Side-chain preferences of a nanobody against a Sce7726 family protein

A loop-borne tryptophan is the most distinctive residue of the site examined here, a surface of helices and loops on a Sce7726 family protein from Comamonadaceae. All structures and outcomes below were predicted computationally, and none was tested by experiment.

Target sequence: MHKMSAPSITESDLRQAVRSRLLADATKSGGRLFEELGIEGGEARVDLALVDTQLSAFELKSDLDSFARMHNQIHAYNRVFDRVTLVTGPVYSEVSLALMPTWWGVWSAARRTNGTLGLRVLRKPKANPVQDRLSMAMLLWRAECIETLASHRGKLPPKRATKFELQEMLARELSVRTLREAVTSFLRKRQVGLLPPISLASDGSSDAVAFALNCLA

Starting nanobody: ELQLVESGGGLVQAGGSLTVSCAASGSTFSKVIMGWSRQAPGKERELVAEIVGERPTNYADTVKGRFTISRDNAKNTLYLQMNSLKPEDTAMYYCAAVVGYDVAGNKYIYWGQGTQVTVSG

Co-folded model of the target and the binder:
Amino acid sequence: MHKMSAPSITESDLRQAVRSRLLADATKSGGRLFEELGIEGGEARVDLALVDTQLSAFELKSDLDSFARMHNQIHAYNRVFDRVTLVTGPVYSEVSLALMPTWWGVWSAARRTNGTLGLRVLRKPKANPVQDRLSMAMLLWRAECIETLASHRGKLPPKRATKFELQEMLARELSVRTLREAVTSFLRKRQVGLLPPISLASDGSSDAVAFALNCLA
Amino acid sequence: ELQLVESGGGLVQAGGSLTVSCAASGSTFSKVIMGWSRQAPGKERELVAEIVGERPTNYADTVKGRFTISRDNAKNTLYLQMNSLKPEDTAMYYCAAVVGYDVAGNKYIYWGQGTQVTVSG
């Protein structure tokens, strides 16, 4: 008799477990949890981001995922976040410690006997050594860029500057620490239900429907 | 240092079958991500199949249902069973092992030298 494989841990399974844990952490820290946060001007999205005094990304890799998608996301996450943690099911859990950059954290999910998922920390994340100031600034909306620049400079930035030009000014003029303080402060203040702004110059097809549904706030 | 040596390539008629092998030496590689890629003349190298531990995790759409990746950890050997071969499968087949990412996120991979598979007819 052929032995059937146990059911795989899906992305939905991982997401539900991680969301519950991070929401509790956010409540305790006064932070905020984001799902599907746009980064790199909308060119990539992070599965879950915990924002308190730091920017922490959580990448979900279910038993059903291929490594090809992971390869594409690693560089984007590395440019933006202070800490990055990979959360895996059993297929990737042992290999992830050997594969991921040494500063990435690794969590392992496994089913308990009652059918729920347990999460175990295999490695805690360290500070990101390759963070990029422009990529951090690209998390800010146009108005947030203006407020930050005005506070830093003591005067309003040019009225005709585009959002991207404002983001470039922030990247040139602020340290990583000062940018982190601004970005985390604004992200924690954002209204529930608003999508991050997307550039109409990008693909144009991404979250148009979701954007419309969430612009009521 | 991990070294990978492919074997088992050759000439086969369309509709036929062939198994290529990849022997690994030097380092222990149980649960390392491994895979097969191929490169046809004038084309870019493409991923064919990927395996983590003993579980296949990815196949190219063009080979799904025809090719099977497997791994024998006792022999440190990776296999690709290729069935229902087509002339389009003609390529140099390369074994690869993904051993990690550096601090900047660049992938660190060992490659074999390749074995030629030619499908005629």
């Amino acid at each position: 008799m052929h032995k059937m494989s146990a059911p795989s841990i899906t992305e939905s399974d991982l997401r539900q477990a991680v969301r519950s844990r991070l929401l509790a952490d956010a409540t305790k820290s006064g932070g905020r949890l984001f799902e599907e946060l746009g980064i790199e001007g909308g060119e990539a999205r992070v599965d879950l981001a915990l924002v308190d005094t730091q920017l922490s990304a959580f990448e979900l890799k279910s038993d059903l995922d291929s490594f090809a998608r992971m390869h594409n996301q690693i560089h984007a996450y590395n440019r933006v976040f202070d800490r990055v943690t990979l959360v895996t099911g059993p297929v990737y859990s042992e290999v992830s410690l050997a594969l991921m950059p040494t500063w990435w954290g690794v969590w392992s999910a496994a089913r308990r006997t009652n059918g729920t998922l347990g999460l175990r920390v295999l490695r805690k994340p360290k500070a990101n050594p390759v963070q990029d100031r422009l990529s951090m600034a690209m998390l800010l909306w146009r108005a947030e860029c203006i407020e930050t620049l005005a506070s830093h400079r003591g005067k309003l930035p040019p009225k005709r500057a585009t959002k991207f030009e404002l983001q470039e000014m922030l990247a040139r003029e602020l340290s990583v620490r000062t940018l982190r303080e601004a970005v985390t402060s604004f992200l924690r203040k954002r209204q529930v239900g608003l999508l991050p702004p997307i550039s109409l110059a990008s693909d144009g097809s991404s979250d148009a429907v979701a954007f419309a549904l969430n612009c009521l706030a | 240092e991990l070294q990978l040596v492919e074997s088992g390539g050759g000439l086969v008629q369309a509709g036929g079958s062939l198994t290529v092998s990849c022997a690994a030496s030097g380092s222990t590689f149980s649960k390392v991500i491994m895979g097969w890629s191929r490169q046809a003349p004038g084309k870019e190298r493409e991923l064919v199949a990927e395996i983590v531990g003993e579980r296949p995790t990815n196949y190219a759409d063009t080979v799904k249902g025809r090719f099977t990746i497997s791994r024998d950890n006792a022999k440190n050997t990776l296999y690709l069973q290729m069935n229902s071969l087509k002339p389009e499968d003609t390529a140099m087949y390369y074994c690869a092992a993904v051993v990690g990412y550096d601090v900047a996120g660049n992938k660190y991979i060992y490659w074999g030298q390749g074995t030629q598979v030619t499908v005629s007819g």

Residues are numbered sequentially along each chain, without an antibody numbering scheme. Each candidate was made by mutating the incumbent, the best nanobody up to that point, so every mutated position belongs to the binder.

(1) The V98→W variant outperformed the starting design in predicted binding. In CDR3, valine had only grazed target L99, whereas tryptophan lay against target F67, H71 and L99, and binder Y101 gained contact with target M70. The large ring probably covered hydrophobic surface that valine had left open. This candidate became the incumbent.

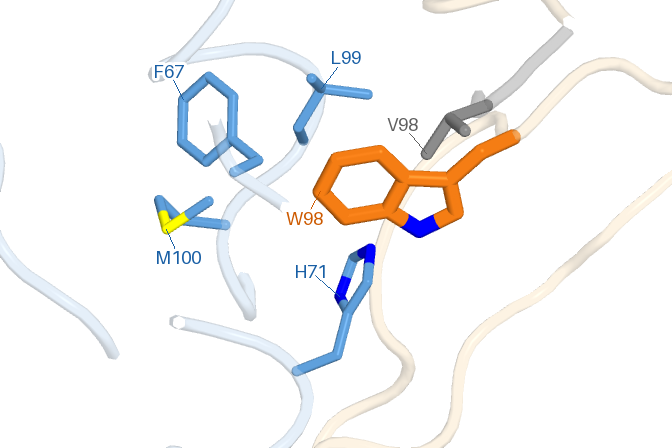
V98→W beside target F67, H71, L99 and M100, with the old side chain in gray, the new one in orange and target residues in blue. These views use one predicted model apiece and draw its polar contacts as dashes; the text goes by what most predictions agree on, which may be fewer bonds.

(2) With Y59→N, modelled binding came out about equal to the incumbent's. Neither side chain at this CDR2 position kept a steady contact with the target, which may explain why exchanging an aromatic ring for a small amide mattered little. The mutation was not retained.

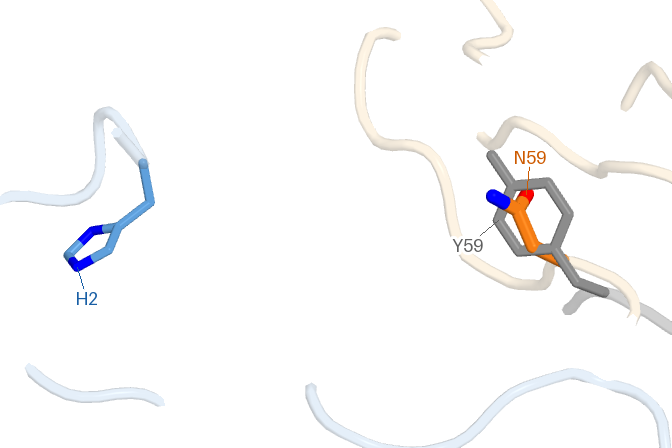
Y59→N, shown with target H2.

(3) The computed outcome of G53→L for engagement of the target was no change. Glycine at this CDR2 position had made no lasting contact, and leucine reached V95 on a target helix. That added hydrophobic contact brought no evident benefit, and the incumbent stood.

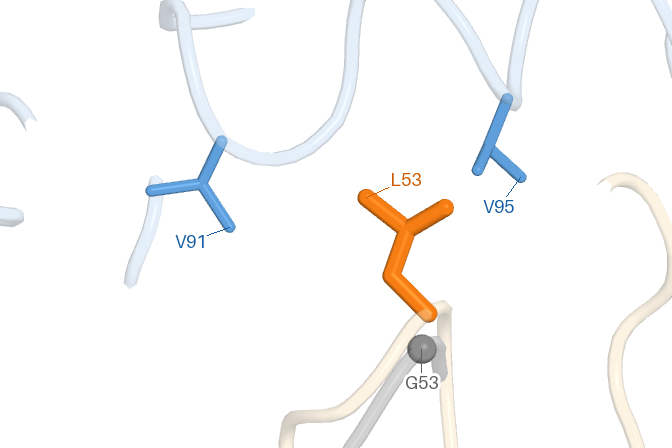
G53→L beside target V91 and V95.

(4) The variant carrying V32→S and T57→Q surpassed the incumbent in predicted binding. In CDR1, serine brushed target V95 and L99, where valine had made no steady contact. In CDR2, threonine had only skimmed target S66 and Y92, while the longer glutamine hydrogen-bonded to Y92. Binder K31 also gained contact with target A98. The hydrogen bond was a plausible contributor, although the mutations were not tested separately. Both were carried forward.

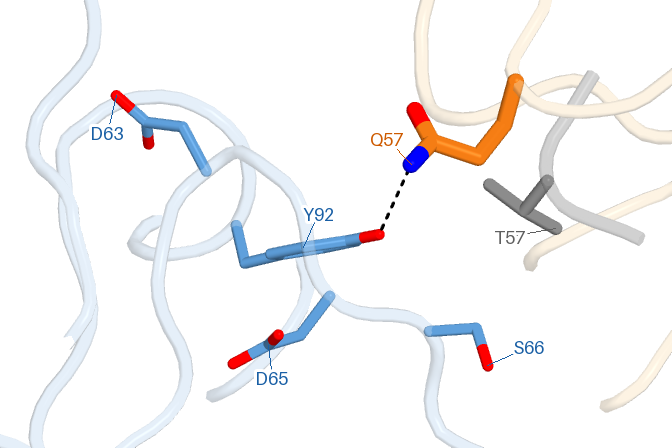
T57→Q among target D63, D65, S66 and Y92.

(5) With G53→L made on the new incumbent, predicted binding came out weaker. Leucine again rested against target V95, where glycine had contributed no contact. The contacts did not explain why a previously neutral mutation now carried a cost, and it was set aside.

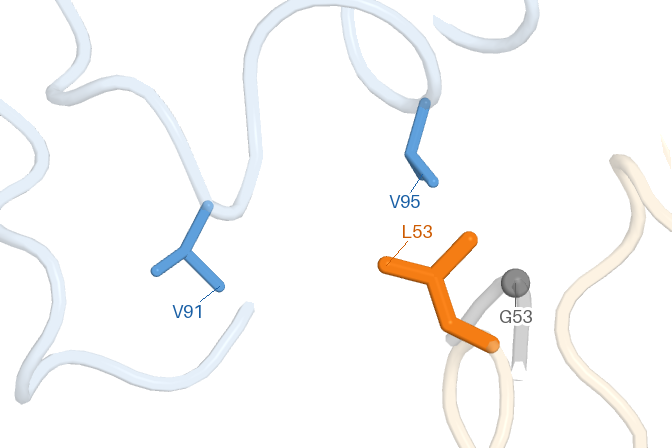
G53→L in this candidate, with target V91 and V95.

(6) The modelled outcome of combining V52→L, G53→L and W98→V was an improvement. The pose shifted, and in CDR2, L52 reached target F67, Y92, V95 and L99, where valine had met only Y92. Beside it, L53 lay against target V91, Y92 and V95. In CDR3, V98 gave up the tryptophan's contacts, apart from a light touch on target L99. Elsewhere, binder K31 gained target V95, binder Q57 gained target S66, and binder R55 hydrogen-bonded to the backbone of target D63. Binder I33 lost target F67, while binder Y101 and A104 lost hydrogen bonds to target H71 and H75, respectively. The leucines may have taken over and extended the tryptophan's hydrophobic coverage, but no single mutation could be credited. All three passed into the new incumbent.

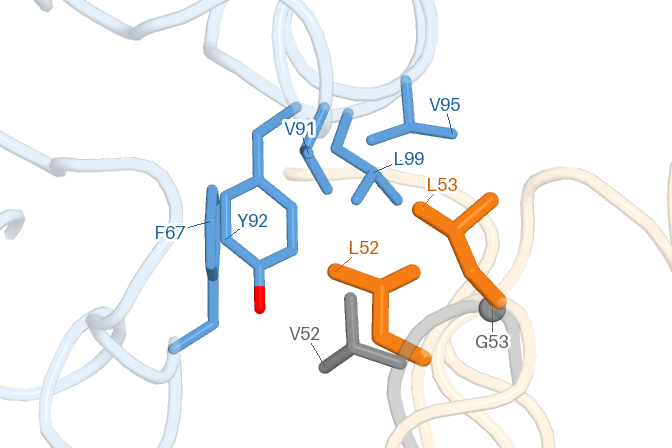
V52→L and G53→L with target F67, V91, Y92, V95 and L99, the old binder laid onto the new pose.

(7) The variant with Y101→V, N106→E and K107→S fell far short of the incumbent in predicted binding. In CDR3, Y101 had sat among target H71, I74, M100 and P101, N106 had grazed target H75, and K107 had leaned on target H71. The variant could not be placed reliably on the target, so its contacts were unknown. Loss of the aromatic ring was one possible cause, and the candidate was discarded.

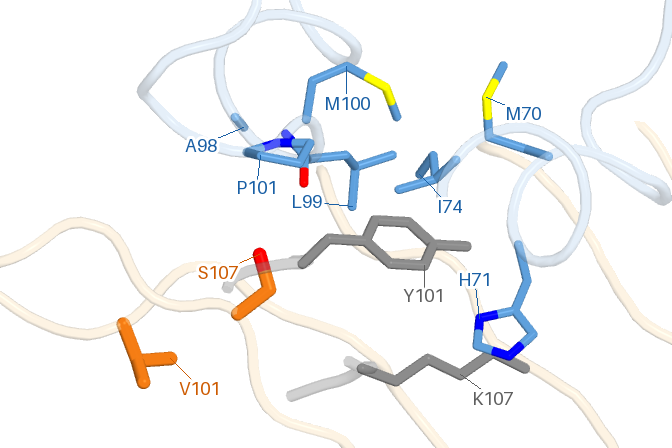
Y101→V and K107→S near target H71, I74, M100 and P101, the variant laid onto the earlier design's pose.

(8) With V103→A, computed binding came out level with the incumbent's. This CDR3 valine had both rested against target W103 and hydrogen-bonded to it through the binder backbone. Alanine kept only the bond, and binder N58 lost contact with target A68. The valine side chain therefore seemed dispensable, although the incumbent was kept.

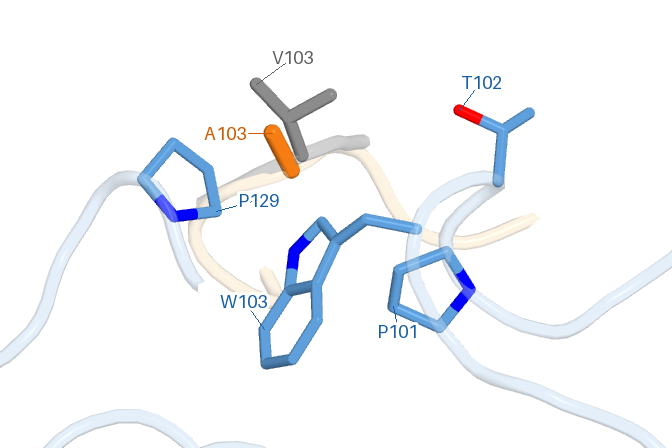
V103→A beside target P101, T102, W103 and P129.

(9) The predicted outcome of E50→V, R55→M and V103→Y was a large loss. In CDR2, position 50 lost its slight contact with target A68. Methionine at 55 met target Y92, giving up arginine's contact with target V91 and its hydrogen bond to the target D63 backbone. In CDR3, Y103 kept the backbone bond to target W103 but lay against target P129 and V130. Either the removal of charged CDR2 groups or the bulkier ring could have been responsible, and none of the mutations was kept.

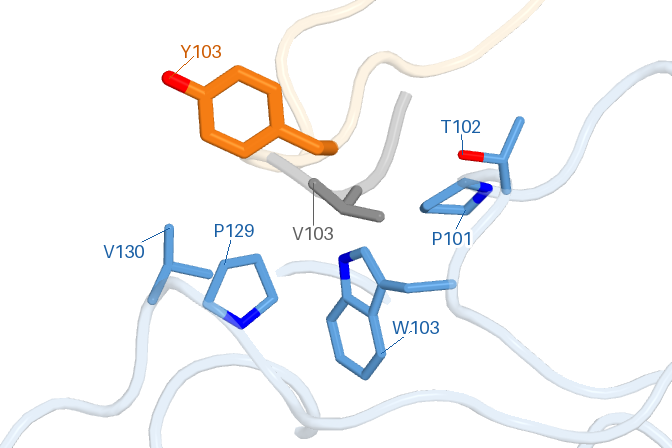
V103→Y among target P101, T102, W103, P129 and V130.

(10) The variant with L53→G and K107→R underperformed the incumbent in modelled binding. Glycine surrendered the leucine's contacts with target V91, Y92 and V95, while arginine preserved lysine's charge and its contact with target H71. Binder Q57 exchanged its packing against target S66 for a backbone hydrogen bond. The missing leucine seemed the likelier cause, which would make its value depend on its neighbours and the pose, given candidates 3 and 5. The incumbent remained.

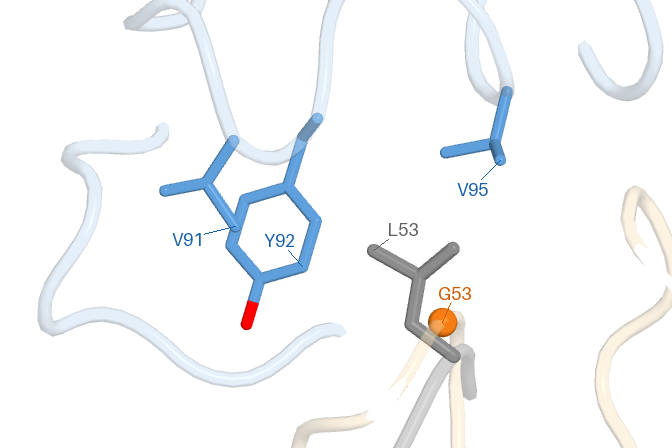
L53→G beside target V91, Y92 and V95.

(11) With Q57→T, V103→P and K107→P, predicted binding came out weaker. Threonine made a backbone hydrogen bond to target S66 but lacked glutamine's bonds to target Y92 and the F67 backbone. Binder P103 had backbone bonds to target N78 and W103 without valine's packing, and binder P107 lost target H71. Binder L52 also lost target L99, and the backbone bond from binder G105 to target H75 gave way to one from binder A104 to target N78. The cost could not be apportioned among the mutations, and all were dropped.

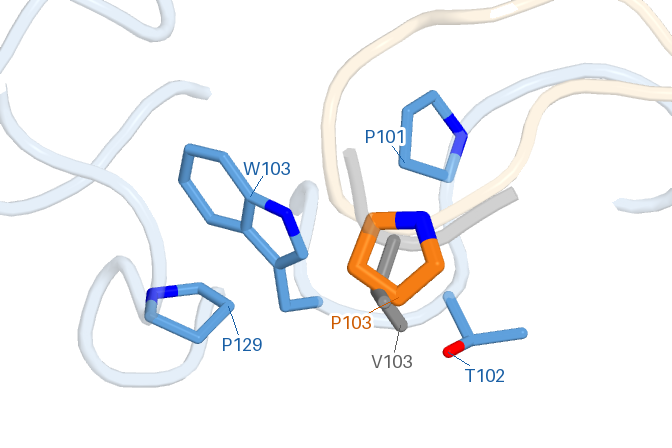
V103→P beside target P101, T102, W103 and P129.

(12) The outcome of V98→M for modelled engagement was no change. Like valine, methionine only brushed target L99, and binder N58 lost target A68. The longer, flexible chain did not recover the contacts that tryptophan had made in the earlier pose, and valine stayed.

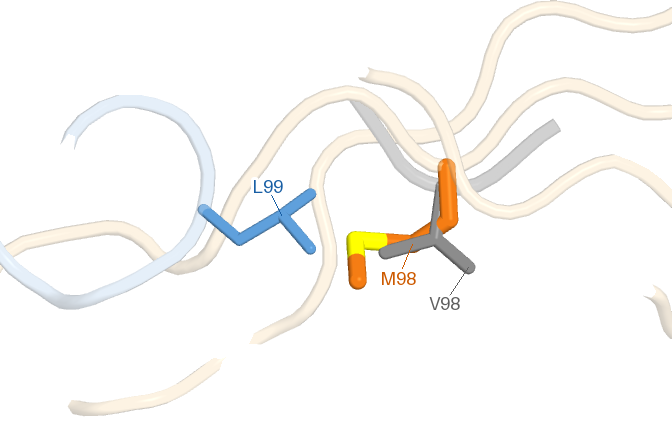
V98→M beside target L99.

(13) The N58→W variant paralleled the incumbent in predicted binding. Both residues at this CDR2 position rested on A68 in a target loop, and binder A104 gained a backbone hydrogen bond to target N78. The larger ring found no further partner, which may be why it added nothing. It was not adopted.

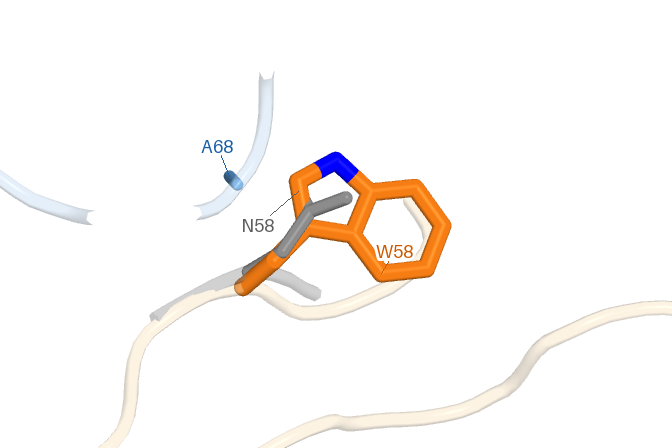
N58→W beside target A68.

(14) With Y101→V alone, computed binding came out far weaker. Valine still touched target M100 and P101, but lost target H71 and I74 and the backbone-to-backbone hydrogen bond with target L99. Binder K31 lost target V95 and A98, and binder Q57 lost target S66. New backbone bonds from binder A104 to target H75 and N78 did not compensate. A short, branched side chain apparently could not bridge helix and loop as tyrosine did, which could also account for candidate 7. Tyrosine was retained.

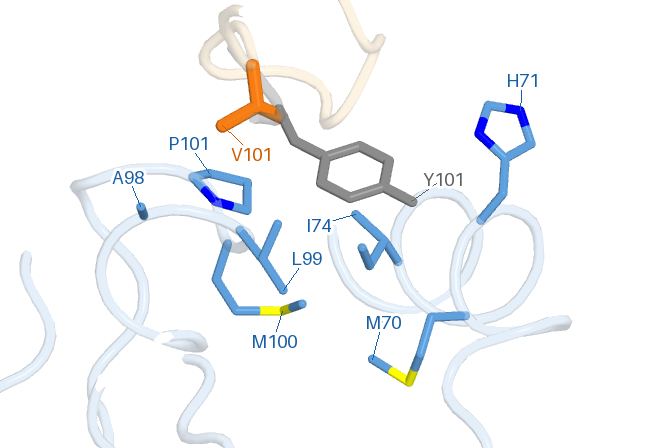
Y101→V among target M70, H71, I74, A98, L99, M100 and P101.

(15) The predicted outcome of A104→W with G105→Y was a severe loss. In CDR3, alanine had skimmed target H75, N78 and V130, and glycine had made a backbone hydrogen bond to H75. Both new residues bonded to H75 through their backbones, and tryptophan met V130. In a shifted pose, binder Y105 lay against target H71, I74, L99, M100 and P101 and hydrogen-bonded to the L99 backbone. Binder Y101, K31 and N58 lost target H71, A98 and A68, respectively. The new tyrosine may have competed for the site of binder Y101, although its effect was not isolated. The incumbent stood.

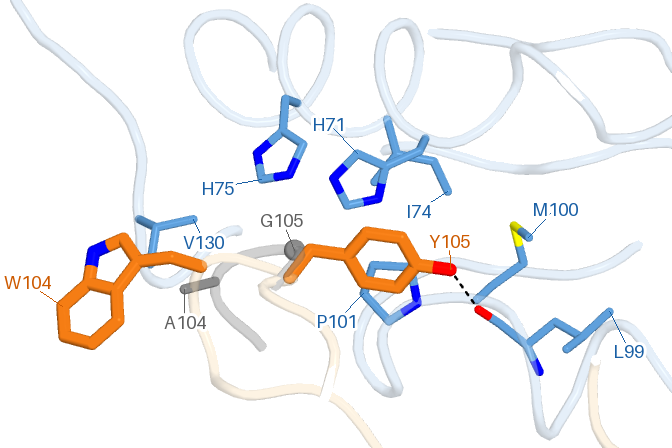
A104→W and G105→Y among target H71, I74, H75, L99, M100, P101 and V130.

(16) The V103→L variant matched the incumbent in modelled binding. Leucine preserved both the backbone hydrogen bond and the side-chain contact with target W103. As with alanine, the result suggested that aliphatic size mattered little here, and valine was kept.

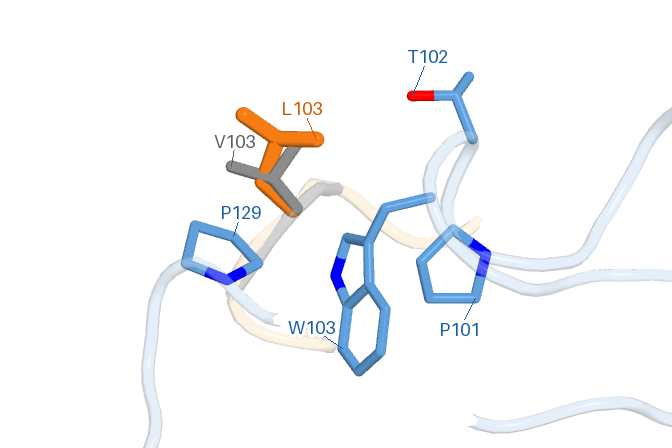
V103→L beside target P101, T102, W103 and P129.

(17) With A104→M, predicted binding came out about the same. Methionine settled against target V130 in place of alanine's glancing contacts with target H75, N78 and V130. Firmer contact with this loop residue appeared to offer little, and the incumbent was unchanged.

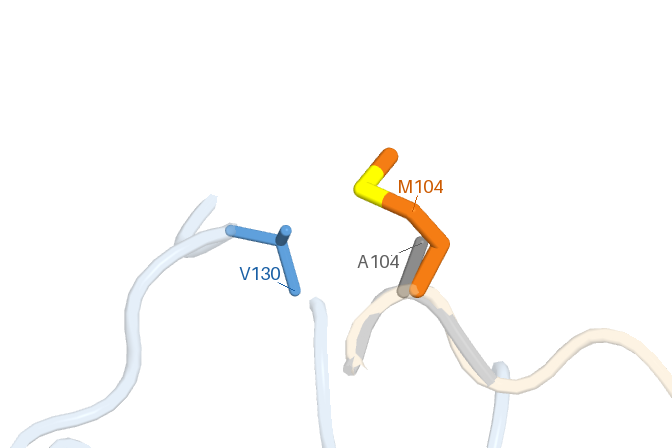
A104→M beside target V130.

The best design overall was candidate 6, whose interface was confidently modelled and whose predicted binding was far better than that of the starting nanobody. It carried V32→S, V52→L, G53→L and T57→Q, with position 98 returned to valine.

Final sequence: ELQLVESGGGLVQAGGSLTVSCAASGSTFSKSIMGWSRQAPGKERELVAEILLERPQNYADTVKGRFTISRDNAKNTLYLQMNSLKPEDTAMYYCAAVVGYDVAGNKYIYWGQGTQVTVSG

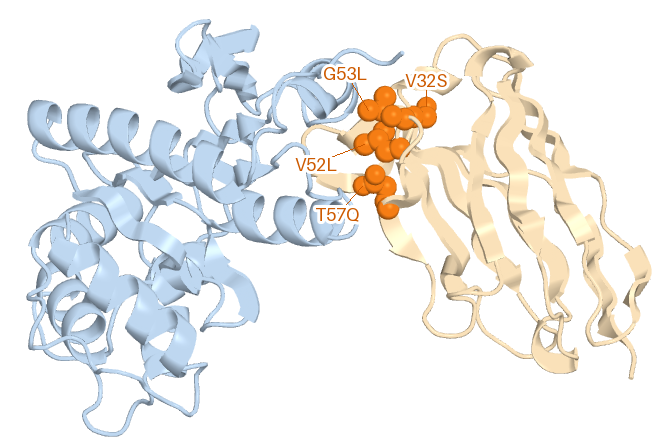
The final complex, with the target in pale blue, the binder in pale orange and side chains that differ from the start as orange spheres.

Against this target, the predictions most clearly favored a tyrosine at binder position 101, spanning target H71, I74, M100 and P101. In CDR2 they favored paired leucines at 52 and 53 over the hydrophobic patch of target F67, V91, Y92, V95 and L99, flanked by the long, hydrogen-bonding side chains of binder R55 and Q57. That support came from combined mutations, and leucine at 53 did not help when added alone. Tryptophan at binder 98 helped before the leucine pair was present, but the best design did without it. The interface also included a salt bridge from binder K31 to target E94, contact between binder K107 and target H71, and backbone bonds from binder 103 and 105 to target W103 and H75, respectively. Alanine, valine and leucine served about equally at binder 103, and the single substitutions at 58, 59 and 104 gained nothing. The predictions disfavored shrinking binder Y101 to valine and placing large aromatics at both 104 and 105, as well as the combinations that removed binder L53, R55 or Q57 or put prolines into CDR3.